# Mutating a nanobody against the RNA helicase DbpA

The target was the ATP-dependent 23S rRNA helicase DbpA from Gammaproteobacteria.

Target sequence: MIALHTGTPLEWVRATPLAGKATGVVPAAMVTLRIDGGKTDKLRPGDIVGALTGDAGLPAAAIGKIDVFARRSYVAVARGKADAALARLREGKIKNRRFRIQRI

Starting nanobody, numbered sequentially along the chain: QVQLVESGGALVQPGGSLRLSCAASGFTSEDDTYRWYRQAPGKEREWVAGIPKSTGRTSYEDSVEGRFTISRDDARNTVYLQMNSLKPEDTAVYYCTKLTYDPDIGRPLEYWGQGTQVTVSS

All structures and outcomes described here were computed predictions, not experimental measurements.

1. The first variant changed the binder from E to D at position 30 in CDR1 and P to I at position 52 in CDR2. The glutamate had rested against target R44, and the proline against target G50. Predicted binding was improved, and this became the current lead. In an adjusted pose, the aspartate formed a salt bridge with target R44 while the isoleucine kept the glycine contact. The charge pairing may have helped, but neither mutation was tested alone.

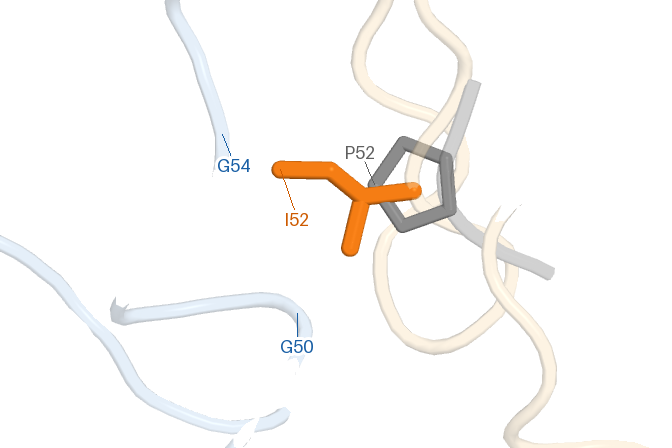
P to I at binder position 52, with the old side chain gray, the new one orange, and target G50 and G54 blue. These views use one predicted model apiece and draw its polar contacts as dashes; only those that persist from model to model count as bonds in the text.

2. Two CDR2 mutations followed, S to Y at position 54 and S to H at position 59. The first serine had grazed target D47 and K95, and the second had hydrogen-bonded to target D55. Predicted binding was greatly reduced. The tyrosine hydrogen-bonded to target D47 and K95, and the histidine to D55, but the binder moved and its T55 and Y101 lost contacts. The larger rings may have displaced their neighbours.

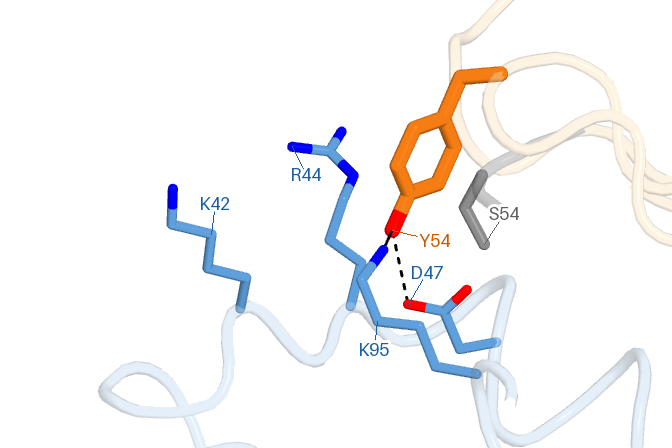
S to Y at binder position 54, with target K42, R44, D47 and K95.

3. This variant combined I to F at position 52 with L to F at position 99 in CDR3. The isoleucine had touched target G50, and the leucine target V49, T53 and A60. The pair sharply reduced predicted binding. Binder F52 spread across more of the target helix and F99 kept the leucine's partners, but binder D31 lost contacts with target R44 and G46. Extra bulk plausibly levered CDR1 away.

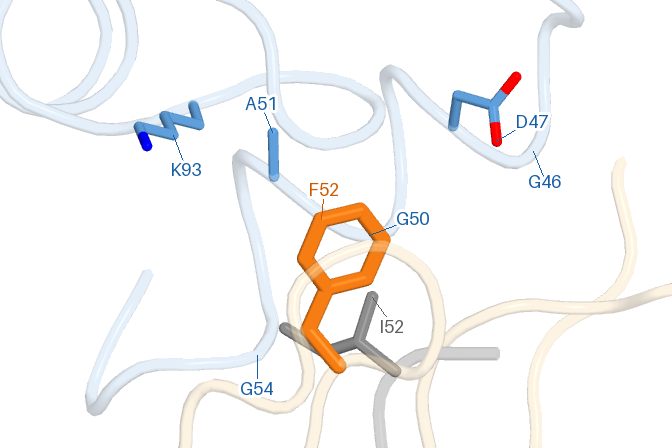
I to F at binder position 52, with target G46, D47, G50, A51, G54 and K93.

4. In CDR3, R to Q at position 107 replaced an arginine lying against target G64. Predicted binding was reduced. The glutamine met the same glycine in a shifted pose, so the contacts did not explain the loss.

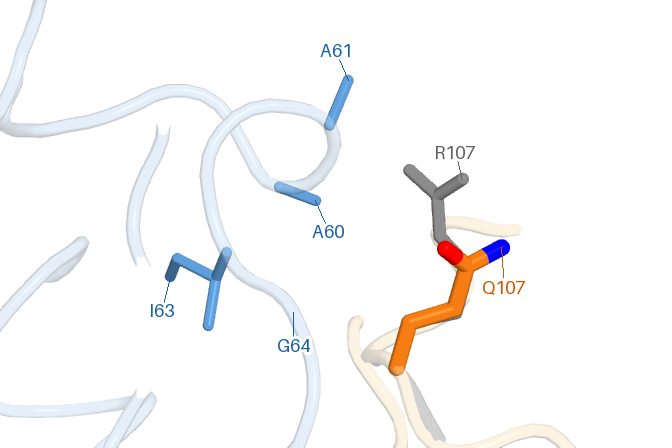
R to Q at binder position 107, with target A60, A61, I63 and G64.

5. Next came S to D at position 54 and R to A at position 57, both in CDR2. The serine had lightly touched target D47 and K95, while the arginine had formed a salt bridge with target D55. Together they reduced predicted binding. The aspartate paired with target K95 but also sat near the negative D47, and the alanine made no lasting contact. Charge repulsion, the missing arginine bridge or both could have been responsible.

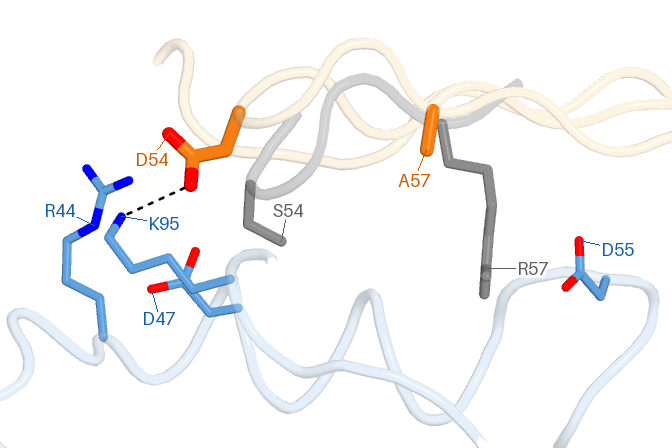
S to D at binder position 54 and R to A at 57, with target R44, D47, D55 and K95.

6. R to K at position 57 was paired with R to T at position 107. These arginines had, respectively, bridged to target D55 and leaned on target G64. Predicted binding was strongly reduced. The lysine preserved the salt bridge, whereas the threonine only skimmed target A22, I63 and G64. A looser CDR3 fit was a plausible cause, although the lysine could also have contributed.

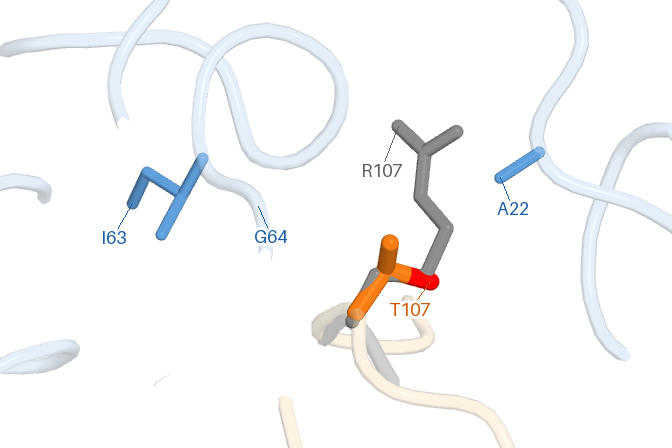
R to T at binder position 107, with target A22, I63 and G64.

7. The next mutations were T to I at position 33 in CDR1 and P to V at position 108 in CDR3. The threonine had just reached target G50 and T53, and the proline had sat against target V49 and I63. With predicted binding improved, both mutations entered the current lead. The isoleucine settled onto target V49 and G50, and the valine added target A60 to the proline's partners. Together they probably covered this nonpolar patch better, shielding it from water.

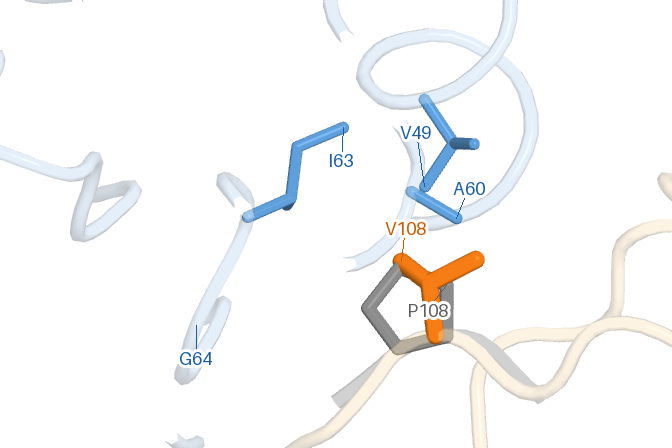
P to V at binder position 108, with target V49, A60, I63 and G64.

8. I to V at position 33 came with Y to F at position 101 in CDR3. The isoleucine had covered target V49 and G50. The tyrosine had contacted target P45, K65 and I66, hydrogen-bonding to the I66 backbone. Predicted binding was reduced by a wide margin. The valine made only glancing contacts, and the phenylalanine lost both the hydrogen bond and the touch on target K65. Either small deletion, a methyl or a hydroxyl, might have loosened the fit.

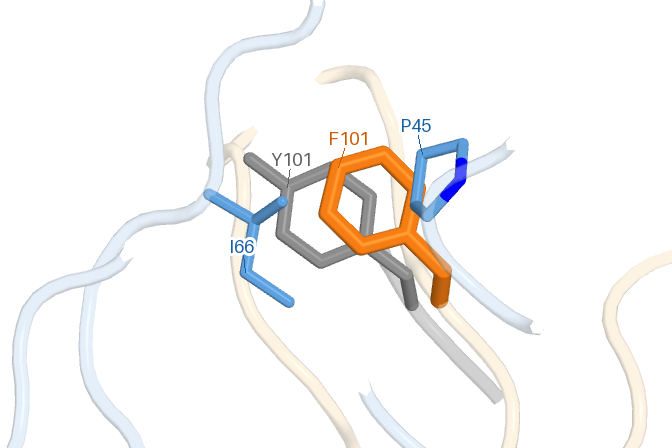
Y to F at binder position 101, with target P45 and I66.

9. This variant carried D to Y at position 31 in CDR1 and L to Y at position 99. The aspartate had made a salt bridge to target R44 and a hydrogen bond to the target G46 backbone, and the leucine had touched target T53. Predicted binding was greatly reduced. Binder Y31 lay against target P45 with neither polar interaction, while binder Y99 reached target T53 and A60. Aspartate suits the exposed backbone amides at the start of a helix, so its removal was a likely cost, though bulk at position 99 may also have mattered.

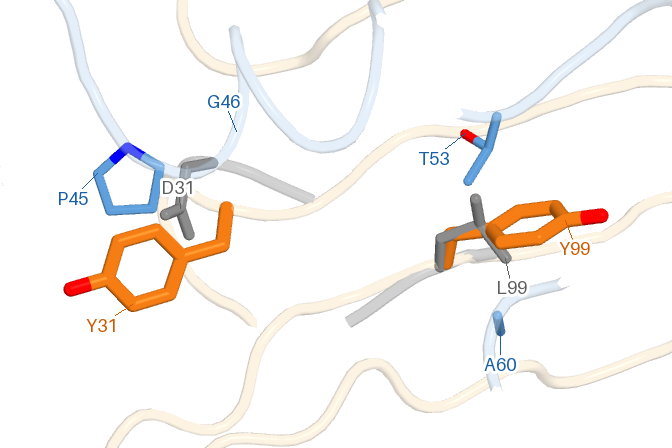
D to Y at binder position 31 and L to Y at 99, with target P45, G46, T53 and A60.

10. R to Q at position 35 altered a CDR1 residue that had no persistent target contact in the current lead. Predicted binding was essentially unchanged, and the mutation was not kept. The glutamine merely brushed target T53, suggesting that neither side chain contributed much in this setting.

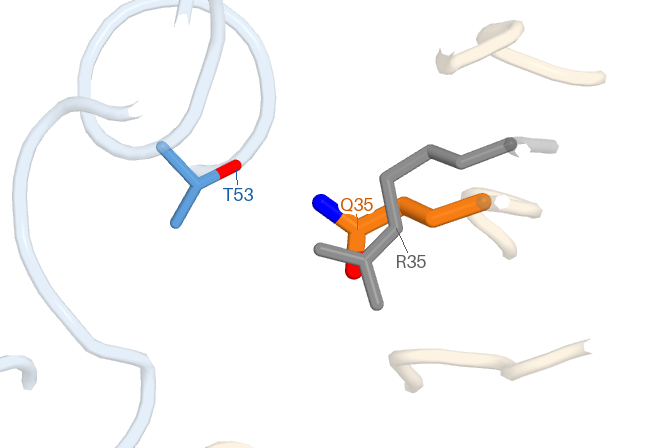
R to Q at binder position 35, with target T53.

11. Y to F at position 101 was then made alone, removing the hydroxyl from the ring that had contacted target P45, K65 and I66. This sharply reduced predicted binding. The ring still met target P45 and I66, but its hydrogen bond to the I66 backbone vanished, and binder G106 switched its backbone hydrogen bond from target K65 to I66. The hydroxyl appeared to hold CDR3 in register with the target strand.

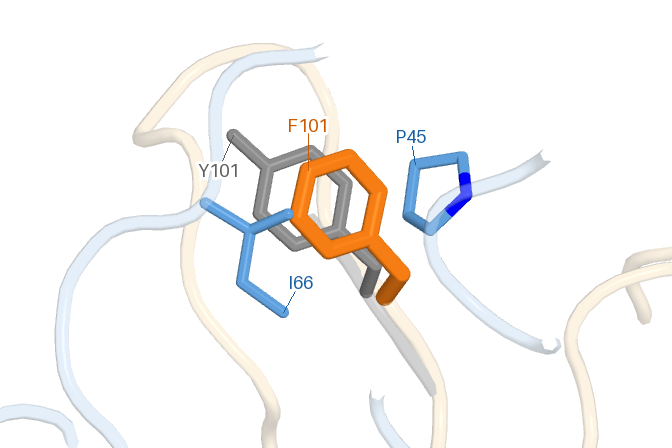
Y to F at binder position 101, beside target P45 and I66.

12. I to V at position 52 shortened the side chain resting on target G50. Predicted binding stayed about the same, and the current lead retained isoleucine. The valine scarcely reached the glycine, while binder R107 gained a hydrogen bond to the target A61 backbone. Either the weakened contact mattered little or the new bond offset it.

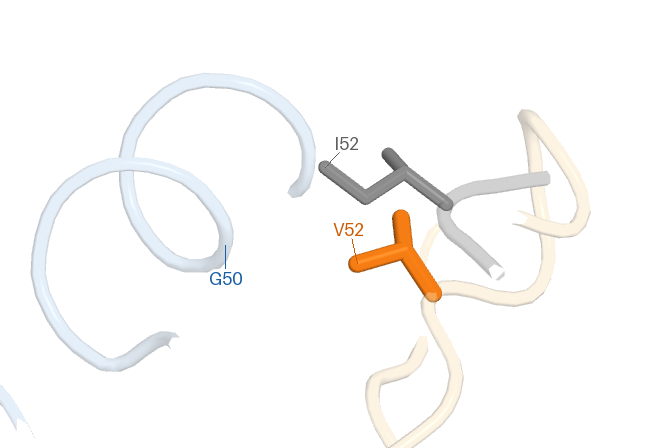
I to V at binder position 52, with target G50.

13. S to G at position 54 accompanied Y to N at position 101. In the current lead, the serine had hydrogen-bonded to target D47, and the tyrosine had engaged target P45, K65 and I66. A large reduction in predicted binding followed. The glycine had no stable partner, and the asparagine kept only target P45. Asparagine was probably too short to reach the strand, although the lost serine bond could have added to the cost.

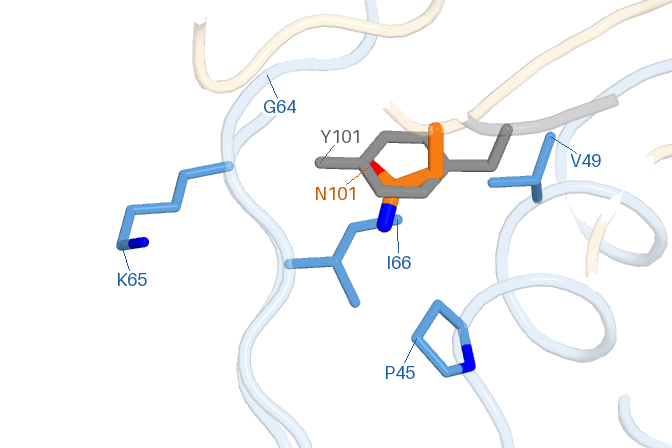
Y to N at binder position 101, with target P45, V49, G64, K65 and I66.

14. Another variant introduced R to Y at position 57 and V to Y at position 108. The arginine had by now been hydrogen-bonding to target N96, and the valine had nestled among target V49, A60 and I63. Predicted binding was heavily reduced. Binder Y57 found no steady partner. Binder Y108 added target I66 and a backbone hydrogen bond with target I63, but the nanobody adopted a different pose, perhaps because the previous one could not accommodate the rings.

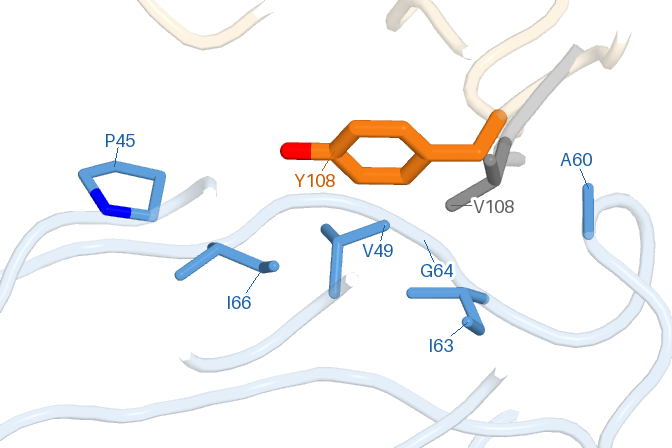
V to Y at binder position 108, with target P45, V49, A60, I63, G64 and I66.

15. R to S at position 57 replaced, on its own, the arginine bonded to target N96. Predicted binding was improved, making this the current lead. The serine only grazed that asparagine, but binder R35 now lay against target T53 and hydrogen-bonded to its side chain and backbone. Removing the long arginine may have let this region settle. Small size was not a proven rule, since alanine had accompanied a loss, albeit in an earlier lead and with a second mutation.

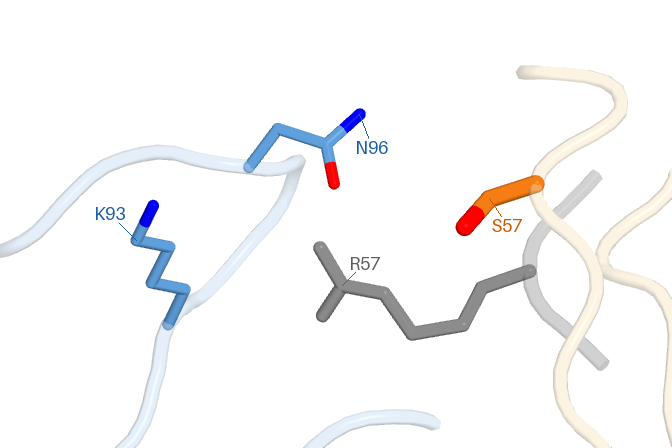
R to S at binder position 57, with target K93 and N96.

16. Y to E at position 101 exchanged the ring contacting target P45, K65 and I66 for a carboxylate. Predicted binding was greatly reduced. The variant could not be placed reliably on the target, so its contacts were unknown. Glutamate has neither a ring nor a hydroxyl donor, which probably made it a poor substitute.

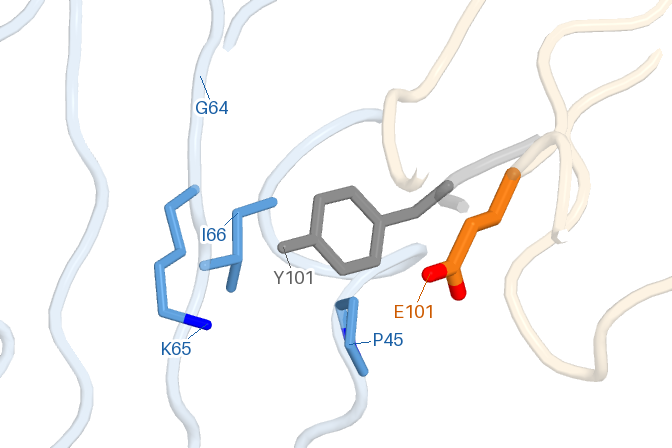
Y to E at binder position 101, laid onto the earlier design's pose, with target P45, G64, K65 and I66.

The best design overall was variant 15, with a confidently modelled interface and predicted binding greatly improved over the start. It carried E to D at position 30, T to I at position 33, P to I at position 52, R to S at position 57 and P to V at position 108.

Final sequence: QVQLVESGGALVQPGGSLRLSCAASGFTSDDDIYRWYRQAPGKEREWVAGIIKSTGSTSYEDSVEGRFTISRDDARNTVYLQMNSLKPEDTAVYYCTKLTYDPDIGRVLEYWGQGTQVTVSS

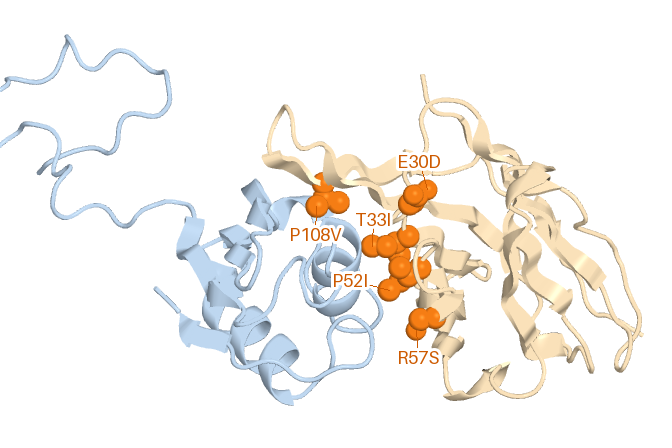
The final complex, with the target pale blue, the binder pale orange and side chains that differ from the start as orange spheres.

Against this target, the predictions most clearly favored tyrosine at binder position 101, its ring against target P45 and its hydroxyl bonded to the target I66 backbone, alongside the backbone pairing of binder G106 with target K65. They also favored aspartates at binder positions 30 and 31, facing target R44 and G46, and medium-sized aliphatic side chains at 33, 99 and 108 around target V49, though that evidence came from paired mutations. Elsewhere on the binder, isoleucine or valine served at 52, serine was preferred at 54 and 57, and arginine at 107. Binder R35 engaged target T53 in the final model.

The predictions disfavored every replacement of binder Y101, along with variants that put a negative charge beside target D47 or new aromatic rings at binder positions 31, 52, 54, 57, 59, 99 or 108. Those rings often gained local contacts while the rest of the interface moved or lost its own.